# Fitting a minibinder to a Bacillales glyoxalase

How do you get a small helical protein to hold on to a surface that is partly greasy and partly charged? Our site, on a glyoxalase from Bacillales, sets loops bearing valine, proline and glycine beside helices with both acids and bases. Covering a nonpolar group can pay, but taking water away from a charge has a price. Everything you will see, structures and outcomes alike, is computed and untested by experiment.

Here is the target: MTEYLESIHHVQLAAPVGGEEKARRFYKDILGFTEVEKPAQMRANGGCWFEQGSISLHIGIETPFVPAERAHPALYTSHLEDLAERLQQYQIDVEFDTRYEGYKRFYVYDPFRNRIEILQRES

And here is our 69-residue starting binder: MSAEEFLRRMAKLGEESGEEAQNMYRAFERANQQGILEELARELVETAEDAKEPYLREAKRIAEEYLSQ

Folding the sequences together gives this model.
């Protein structure tokens, strides 16, 4: 069987109209992403694009916006506990979970209640 | 305030405040054509509750005025 797919190019999440600055505060200022320029043809749609290491994350404006209850991306880190402490310092709750053997992880919600999984391999 | 006046004020805000405000106006214009203008206005007020950006604070004020009565 041919392997037609190779890797994830980017993750697309959504936000309500007017949400760009809240997205910047969470993804750029807290999580350490860098905002990158959108292609000129896509700027009128609003939203923001972010990058960190090999991660490319797009926040698009969706009208009306309703967050998914279960669908979410999962992002690796090598600094799980430090990131959890950083999030708590910004008064953002995290939900630790031990059910995935071989990993330590938590869930966090962005300002729009998009669910995001953060995980690290247990050494 | 009527839908037409709301859209006029949002368009003026967009012209005065730049690309993100213009994109926001276009979202309201489409919402009006789709019959969900009030729903989107309520969504903006919530989203901009603690906004620091001048155009978002003004958009919130306009939306609050539109939604009153």
């Amino acid at each position: 069987m041919t392997e037609y797919l190779e890797s994830i190019h980017h993750v697309q999440l959504a936000a309500p109209v007017g949400g760009e600055e809240k997205a910047r505060r969470f993804y750029k200022d807290i999580l350490g992403f860098t905002e990158v320029e959108k292609p000129a043809q896509m700027r009128a749609n609003g939203g923001c694009w972010f990058e960190q290491g090999s991660i490319s994350l797009h926040i698009g404006i969706e009208t009306p916006f309703v967050p998914a209850e279960r669908a979410h991306p999962a992002l690796y880190t090598s600094h799980l506990e430090d990131l959890a402490e950083r999030l708590q310092q910004y008064q953002i709750d995290v939900e630790f979970d031990t059910r995935y053997e071989g990993y330590k992880r938590f869930y966090v919600y962005d300002p729009f209640r998009n669910r995001i999984e953060i995980l690290q391999r247990e050494s | 305030m009527s839908a037409e006046e709301f859209l006029r004020r949002m368009a003026k805000l967009g012209e005065e405040s730049g690309e993100e405000a213009q994109n926001m106006y276009r979202a309201f214009e489409r919402a009006n054509q789709q019959g969900i203008l009030e729903e989107l206005a309520r969504e903006l007020v919530e989203t901009a509750e603690d906004a620091k950006e001048p155009y978002l604070r003004e958009a919130k004020r306009i939306a609050e005025e539109y939604l009153s009565q």

At the outset, the binder's second helix meets target Val17, Arg24 and Arg43, while its third lies along the loops around target Val17 and Pro64. Each mutant is made from the parent, the best design so far, and substitutions always refer to the binder.

## 1. E20D/D50I/L56N

The model suggests that E20D/D50I/L56N leaves affinity far lower than before. In the parent, binder Glu20 forms a salt bridge with target Arg24, Asp50 has no lasting partner, and Leu56 grazes target Gly18. The mutant cannot be placed reliably, so we have no new contacts to read and cannot single out a substitution.

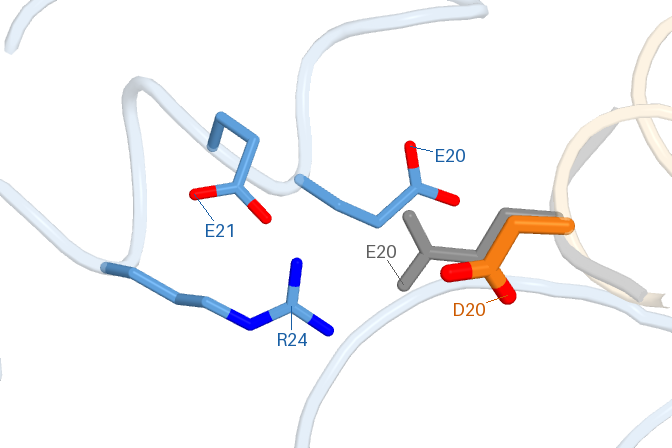
E20D overlaid on the parent's pose near target Glu20, Glu21 and Arg24, with the old side chain gray, the new one orange and target residues blue. Each close-up shows one of several predicted models, with close polar atoms joined by dashes; a bond that most other predictions lack is treated as absent in the text.

## 2. E46H/T47I/K52E

Take E46H/T47I/K52E, and predicted binding is greatly enhanced. Binder Ile47 keeps threonine's contacts with target Pro16, Gly18 and Lys22, and also reaches Phe112, a natural partner for a hydrocarbon side chain. In the binder's loop, Lys52 had no steady partner; Glu52 pairs with target Arg25 and hydrogen-bonds through its backbone to target Glu21. His46, like the glutamate before it, only brushes target Lys22.

Positions 47 and 52 look like the explanation, though we cannot divide the credit. All three substitutions go into the new parent.

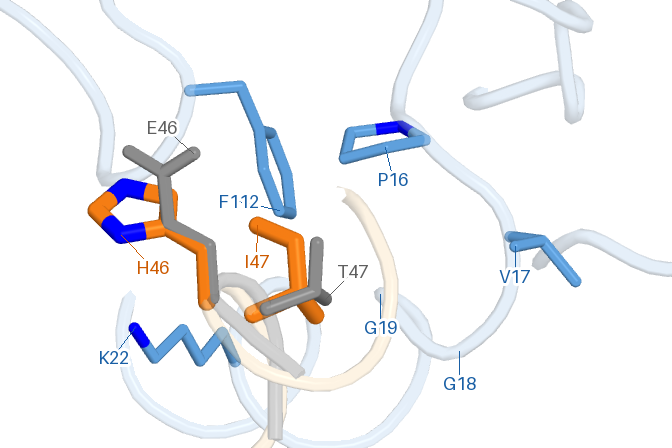
T47I and E46H beside target Pro16, Gly18, Lys22 and Phe112.

## 3. E20D

If E20D is made alone, the binder is expected to bind much worse. Aspartate, one methylene shorter, still bridges to target Arg24 and still sits near the like charge of target Glu20. But binder Glu52 loses target Arg25, and Leu56 loses target Gly18. Perhaps keeping the bridge with a shorter arm pulls the rest of the binder out of register.

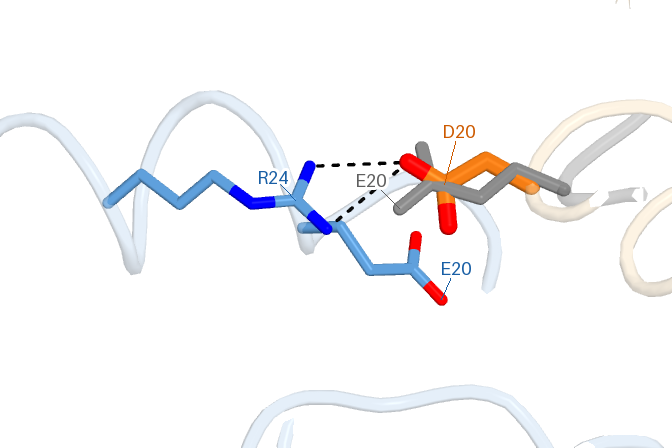
E20D with target Glu20 and Arg24.

## 4. E53A

The E53A variant is predicted to perform better than the parent. Binder Glu53, in the loop, lies against target Glu21, acid beside acid. Alanine removes that pairing and keeps the backbone hydrogen bond to the same residue. We seem to shed a repulsion at little cost, and Ala53 is carried forward.

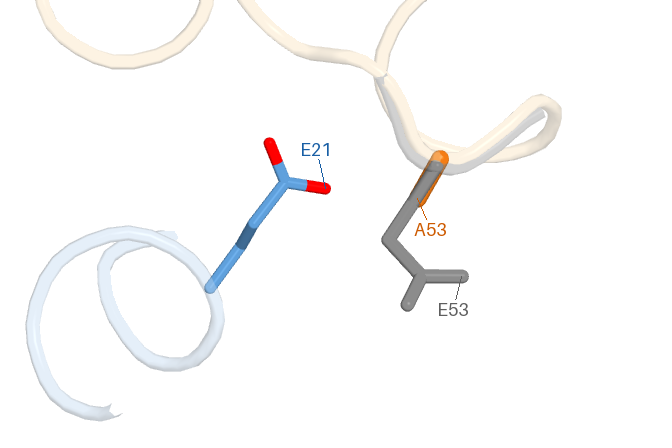
E53A next to target Glu21.

## 5. A27I

It seems that A27I, placed in the parent, is favorable to predicted binding. Ala27, on the binder's second helix, touches target Val17; isoleucine extends to target Ile61 as well. Around it, binder Phe28 takes over from Met24 against Val17, and Asn23 loses target Gly46. The larger side chain probably fills nonpolar space that alanine leaves empty. This becomes our parent.

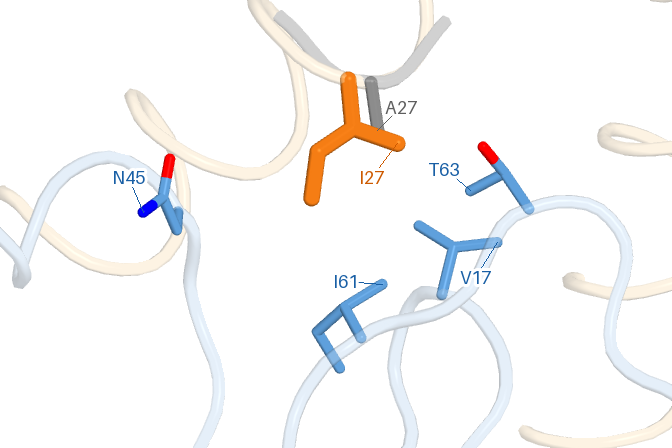
A27I among target Val17, Asn45, Ile61 and Thr63.

## 6. L56V

Introduce L56V and what you get is a steep decline in predicted binding. Leu56, on the binder's fourth helix, rests against target Gly18 and Glu21. With valine, the model finds no dependable arrangement. Valine is shorter and less comfortable in a helix, so either reach or helix stability may be at issue.

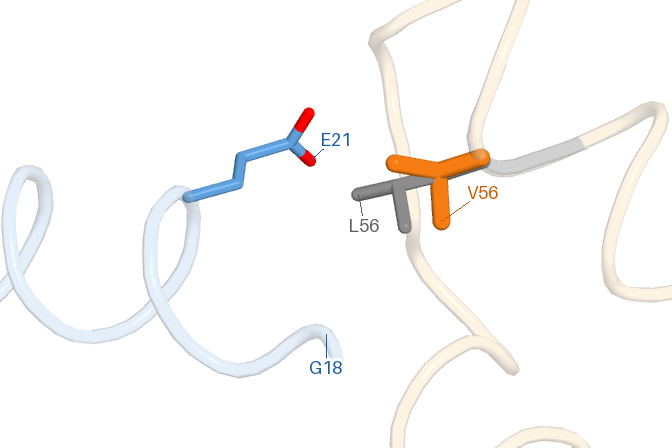
L56V overlaid on the parent's pose by target Gly18 and Glu21.

## 7. E39R/I47V/A51Q

According to the model, E39R/I47V/A51Q lowers affinity. Binder Arg39 touches target Pro64 just as glutamate does, and Gln51 leans on target Lys22, where alanine only skims Glu21. Val47 stays on target Pro16 and Gly18 but falls short of Phe112.

Meanwhile, the salt bridges that binder Asp50 makes in the parent, to target Lys22 and Arg25, disappear, as does Glu52's backbone hydrogen bond. Lost packing and a disturbed loop could both contribute.

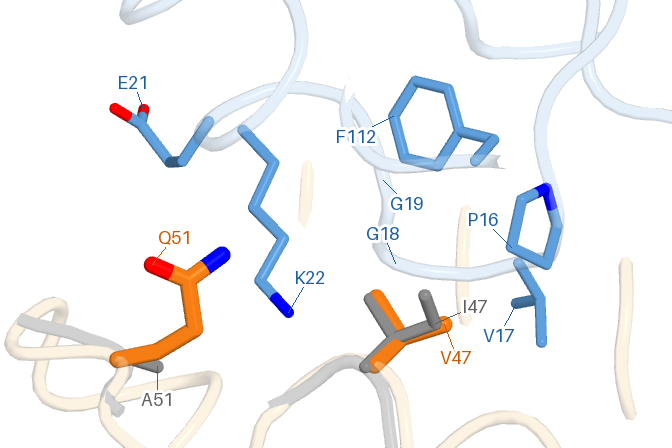
I47V and A51Q near target Pro16, Glu21, Lys22 and Phe112.

## 8. E43I

With E43I, computed binding is sharply diminished. Glu43, on the binder's third helix, lies against target Pro64 and hydrogen-bonds to the backbone of Phe65. The mutant has no trustworthy placement. Isoleucine's side chain cannot make that bond, so it would presumably leave a polar backbone group without its partner.

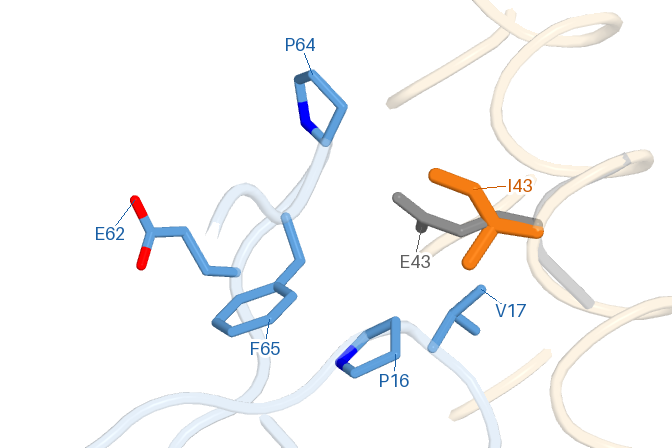
E43I overlaid on the parent's pose near target Pro16, Pro64 and Phe65.

## 9. E19Q/E43I/D50N

Make E19Q/E43I/D50N, and the binder should, by the model, bind far worse. The amides remove the charges that pair binder Glu19 with target Arg43, and binder Asp50 with target Lys22 and Arg25. No convincing complex emerges. But E43I does that by itself, so we learn little about either acid.

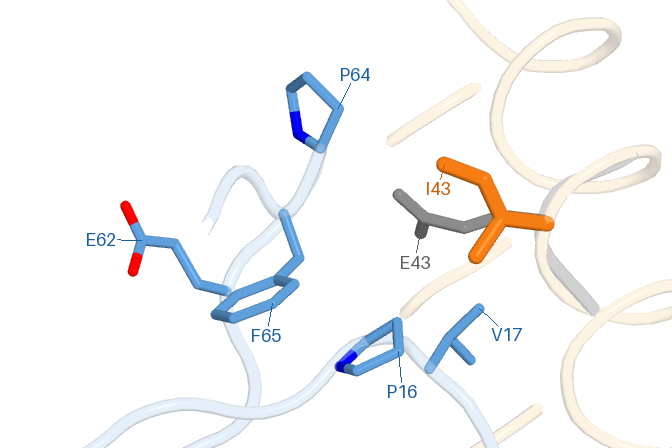
E43I from this mutant, overlaid on the parent's pose beside target Pro64 and Phe65.

## 10. E52Y

Against the target, the E52Y variant is predicted to fall far below the parent. Binder Glu52 offers a carboxylate to target Arg25 and a backbone hydrogen bond to target Glu21. Tyrosine is neutral and bulky, and the model cannot settle on a binding mode. Losing the charge pair is a plausible cause, although the ring may also crowd the loop.

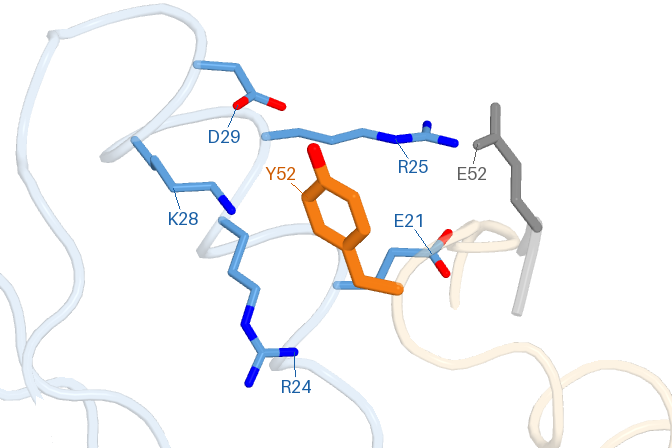
E52Y overlaid on the parent's pose near target Glu21, Arg24 and Arg25.

## 11. E20Y/I36E/L40A

E20Y/I36E/L40A appears highly unfavorable to modelled binding. Binder Tyr20 lies against target Arg24 and hydrogen-bonds to it, but the salt bridge is gone. Glu36 presses on target Pro64, which isoleucine only grazes. Ala40 keeps target Thr63 while giving up leucine's hold on Val17 and Pro64. Binder Glu43 gains a hydrogen bond to target Thr63, yet the new contacts apparently cannot make up for the lost charge pair and nonpolar cover.

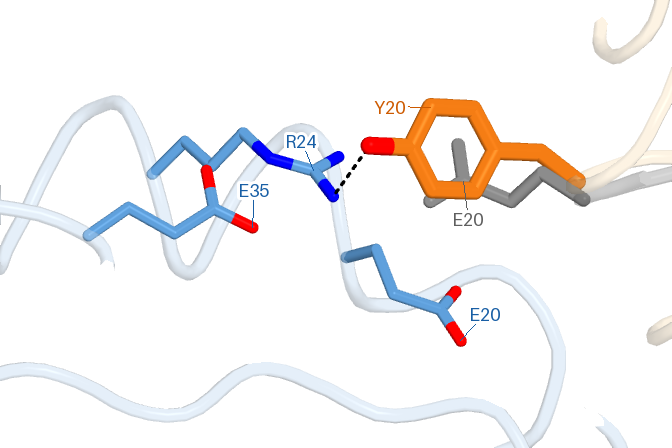
E20Y with target Glu20, Arg24 and Glu35.

## 12. I27L/F28M/A51V

Bring in I27L/F28M/A51V and you get a large drop in expected binding. In the parent, binder Ile27 and Phe28 close over target Val17, with Ile27 also meeting Ile61, while Ala51 skims target Glu21. The mutant's position is too uncertain to interpret. All the replacements are nonpolar, so shape may matter, though we cannot say at which position.

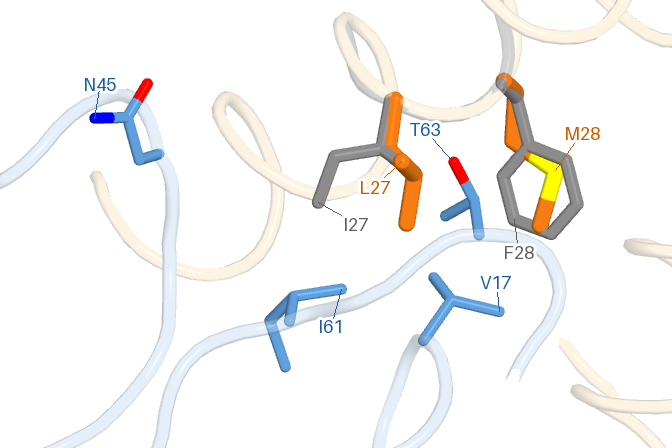
I27L and F28M overlaid on the parent's pose around target Val17 and Ile61.

## 13. E43Q

The model suggests that E43Q leaves affinity lower than before. Binder Gln43 keeps both the contact with target Pro64 and the hydrogen bond to the Phe65 backbone, so the contacts alone don't explain it. A charged carboxylate may simply be a stronger acceptor than an amide. The loss is milder than with isoleucine, as you would expect if that bond matters.

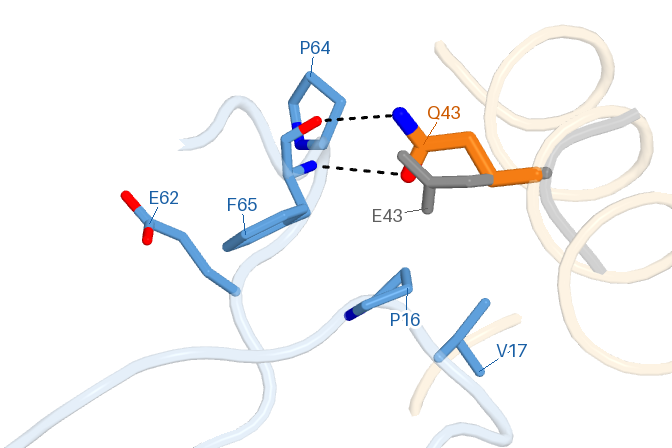
E43Q beside target Pro64 and Phe65.

## 14. I27A/E43Q/I47T

For I27A/E43Q/I47T, predicted binding is diminished. Binder Ala27 loses target Ile61 and only brushes Val17, while Thr47 loses target Phe112. Gln43 keeps its hydrogen bond, but binder Asp50's salt bridges vanish. Binder Asn23 and Met24 recover their earlier contacts. Since E43Q alone is already costly, we cannot tell how much the two reversions add.

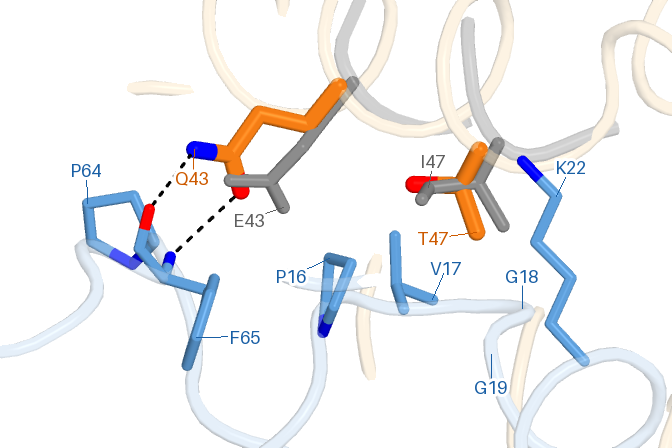
I47T and E43Q near target Pro16, Lys22, Pro64 and Phe65.

## 15. L44E

If we make L44E, the binder is predicted to bind much worse. Leu44, on the third helix, sits against target Val17; glutamate makes only glancing contact with Val17 and Gly18. Farther off, binder Glu19 loses its salt bridge to target Arg43. A carboxylate is probably ill suited to this nonpolar spot, and the disturbance seems to spread.

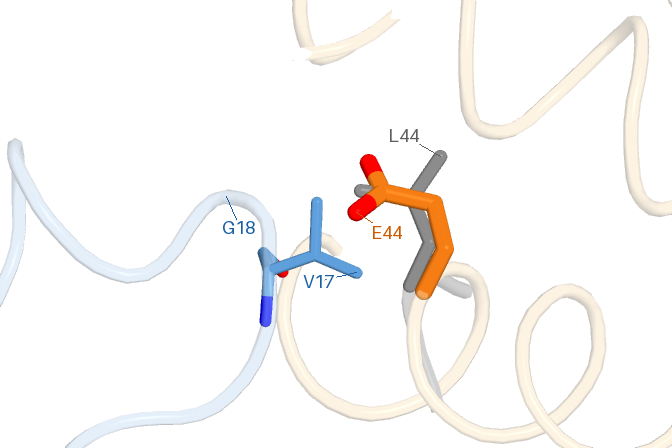
L44E by target Val17 and Gly18.

## 16. E43M

The E43M variant performs far worse than the parent in the prediction, and no reliable complex is found. Methionine is unbranched and flexible, much like glutamate, but is a poor hydrogen-bond partner for the backbone of target Phe65. That suggests isoleucine's trouble at this position goes beyond its branching.

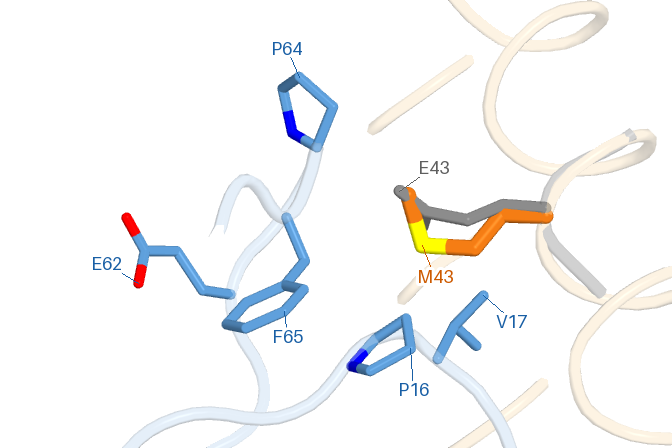
E43M overlaid on the parent's pose near target Glu62, Pro64 and Phe65.

## 17. E43F/E52Y/Y55F

It seems that E43F/E52Y/Y55F is very unfavorable to computed binding. It removes the binder's acceptor for the target Phe65 backbone, its Glu52 charge opposite target Arg25, and the hydroxyl of Tyr55, a residue that only grazes target Glu20. The model cannot dock this mutant convincingly. E52Y alone suffices for that, so the phenylalanines cannot be judged separately.

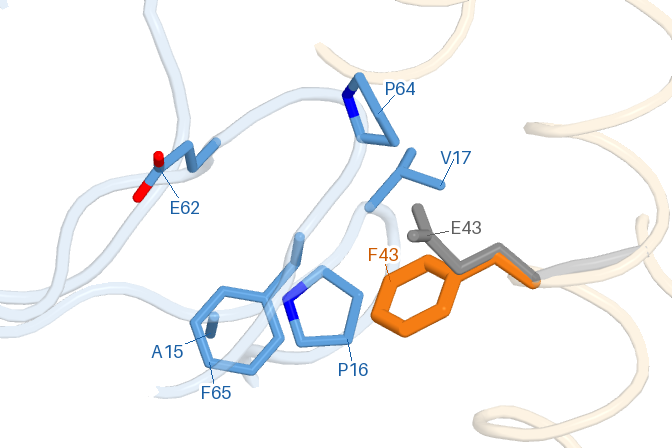
E43F overlaid on the parent's pose near target Pro16, Pro64 and Phe65.

## 18. E43Q/H46E/I47T

Introduce E43Q/H46E/I47T and you get a large predicted decline, with the binder sitting differently on the target. Binder Gln43 still bonds to the target Phe65 backbone but leaves Pro64. Thr47 retains only target Pro16, and Glu46 loses histidine's faint touch on target Lys22. This fares worse than mutant 14, which shares E43Q/I47T. That hints that His46 matters more than its contacts suggest, but the two also differ at position 27.

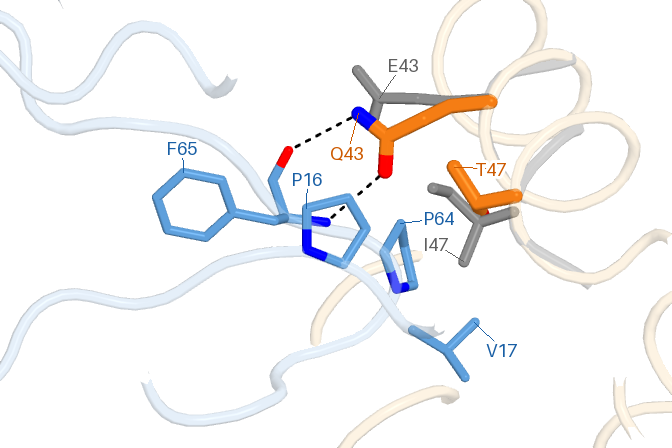
I47T and E43Q, with the parent laid onto the new pose, near target Pro16, Val17, Pro64 and Phe65.

## 19. L40I

The model suggests that L40I leaves affinity far lower than before. Leu40, on the binder's third helix, spans target Val17, Thr63 and Pro64, and its isomer yields no credible placement. Moving the branch next to the backbone may spoil a close fit, strain the helix, or both.

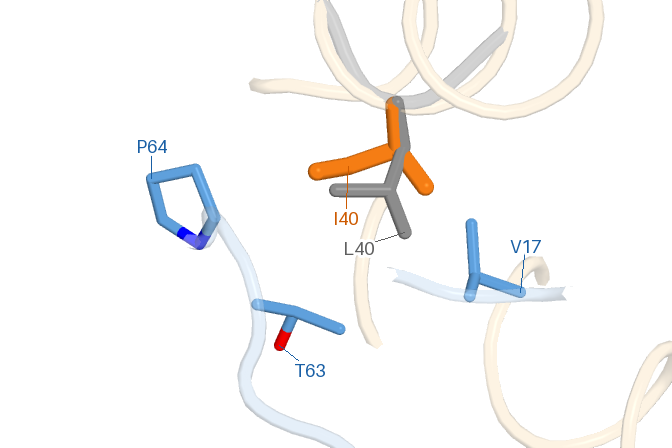
L40I overlaid on the parent's pose among target Val17, Thr63 and Pro64.

## What this target asks for

Our best design is the one from mutant 5. It carries A27I/E46H/T47I/K52E/E53A, has a confidently modelled interface, and is predicted to bind far better than the start.

Its sequence is: MSAEEFLRRMAKLGEESGEEAQNMYRIFERANQQGILEELARELVHIAEDAEAPYLREAKRIAEEYLSQ

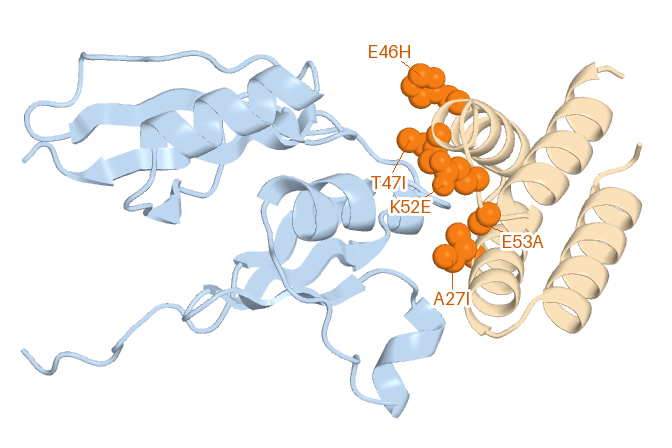
The whole final complex, with the target pale blue, the binder pale orange and side chains that differ from the start as orange spheres.

So what do the predictions favor? First, closely fitted nonpolar side chains. Binder Ile27, Phe28, Leu40 and Leu44 gather around target Val17, with Ile27 extending to Ile61. Binder Ile47 reaches target Phe112, although it is never varied alone, and Leu56 covers target Gly18.

Second, they favor well-placed acids: glutamate at binder position 43 for the target Phe65 backbone, at 20 for target Arg24, and at 52 for target Arg25. Binder Glu19 and Asp50 also form salt bridges, with their individual worth untested. At binder position 53, facing target Glu21, a small neutral residue is preferred to an acid.

Finally, the predictions warn against a carboxylate at binder position 44, a nonpolar side chain at 43 and tyrosine at 52. And be wary of swaps that look conservative: shortening Glu20 or Leu56, or just moving the branch of Leu40, is each enough for a large loss in predicted binding.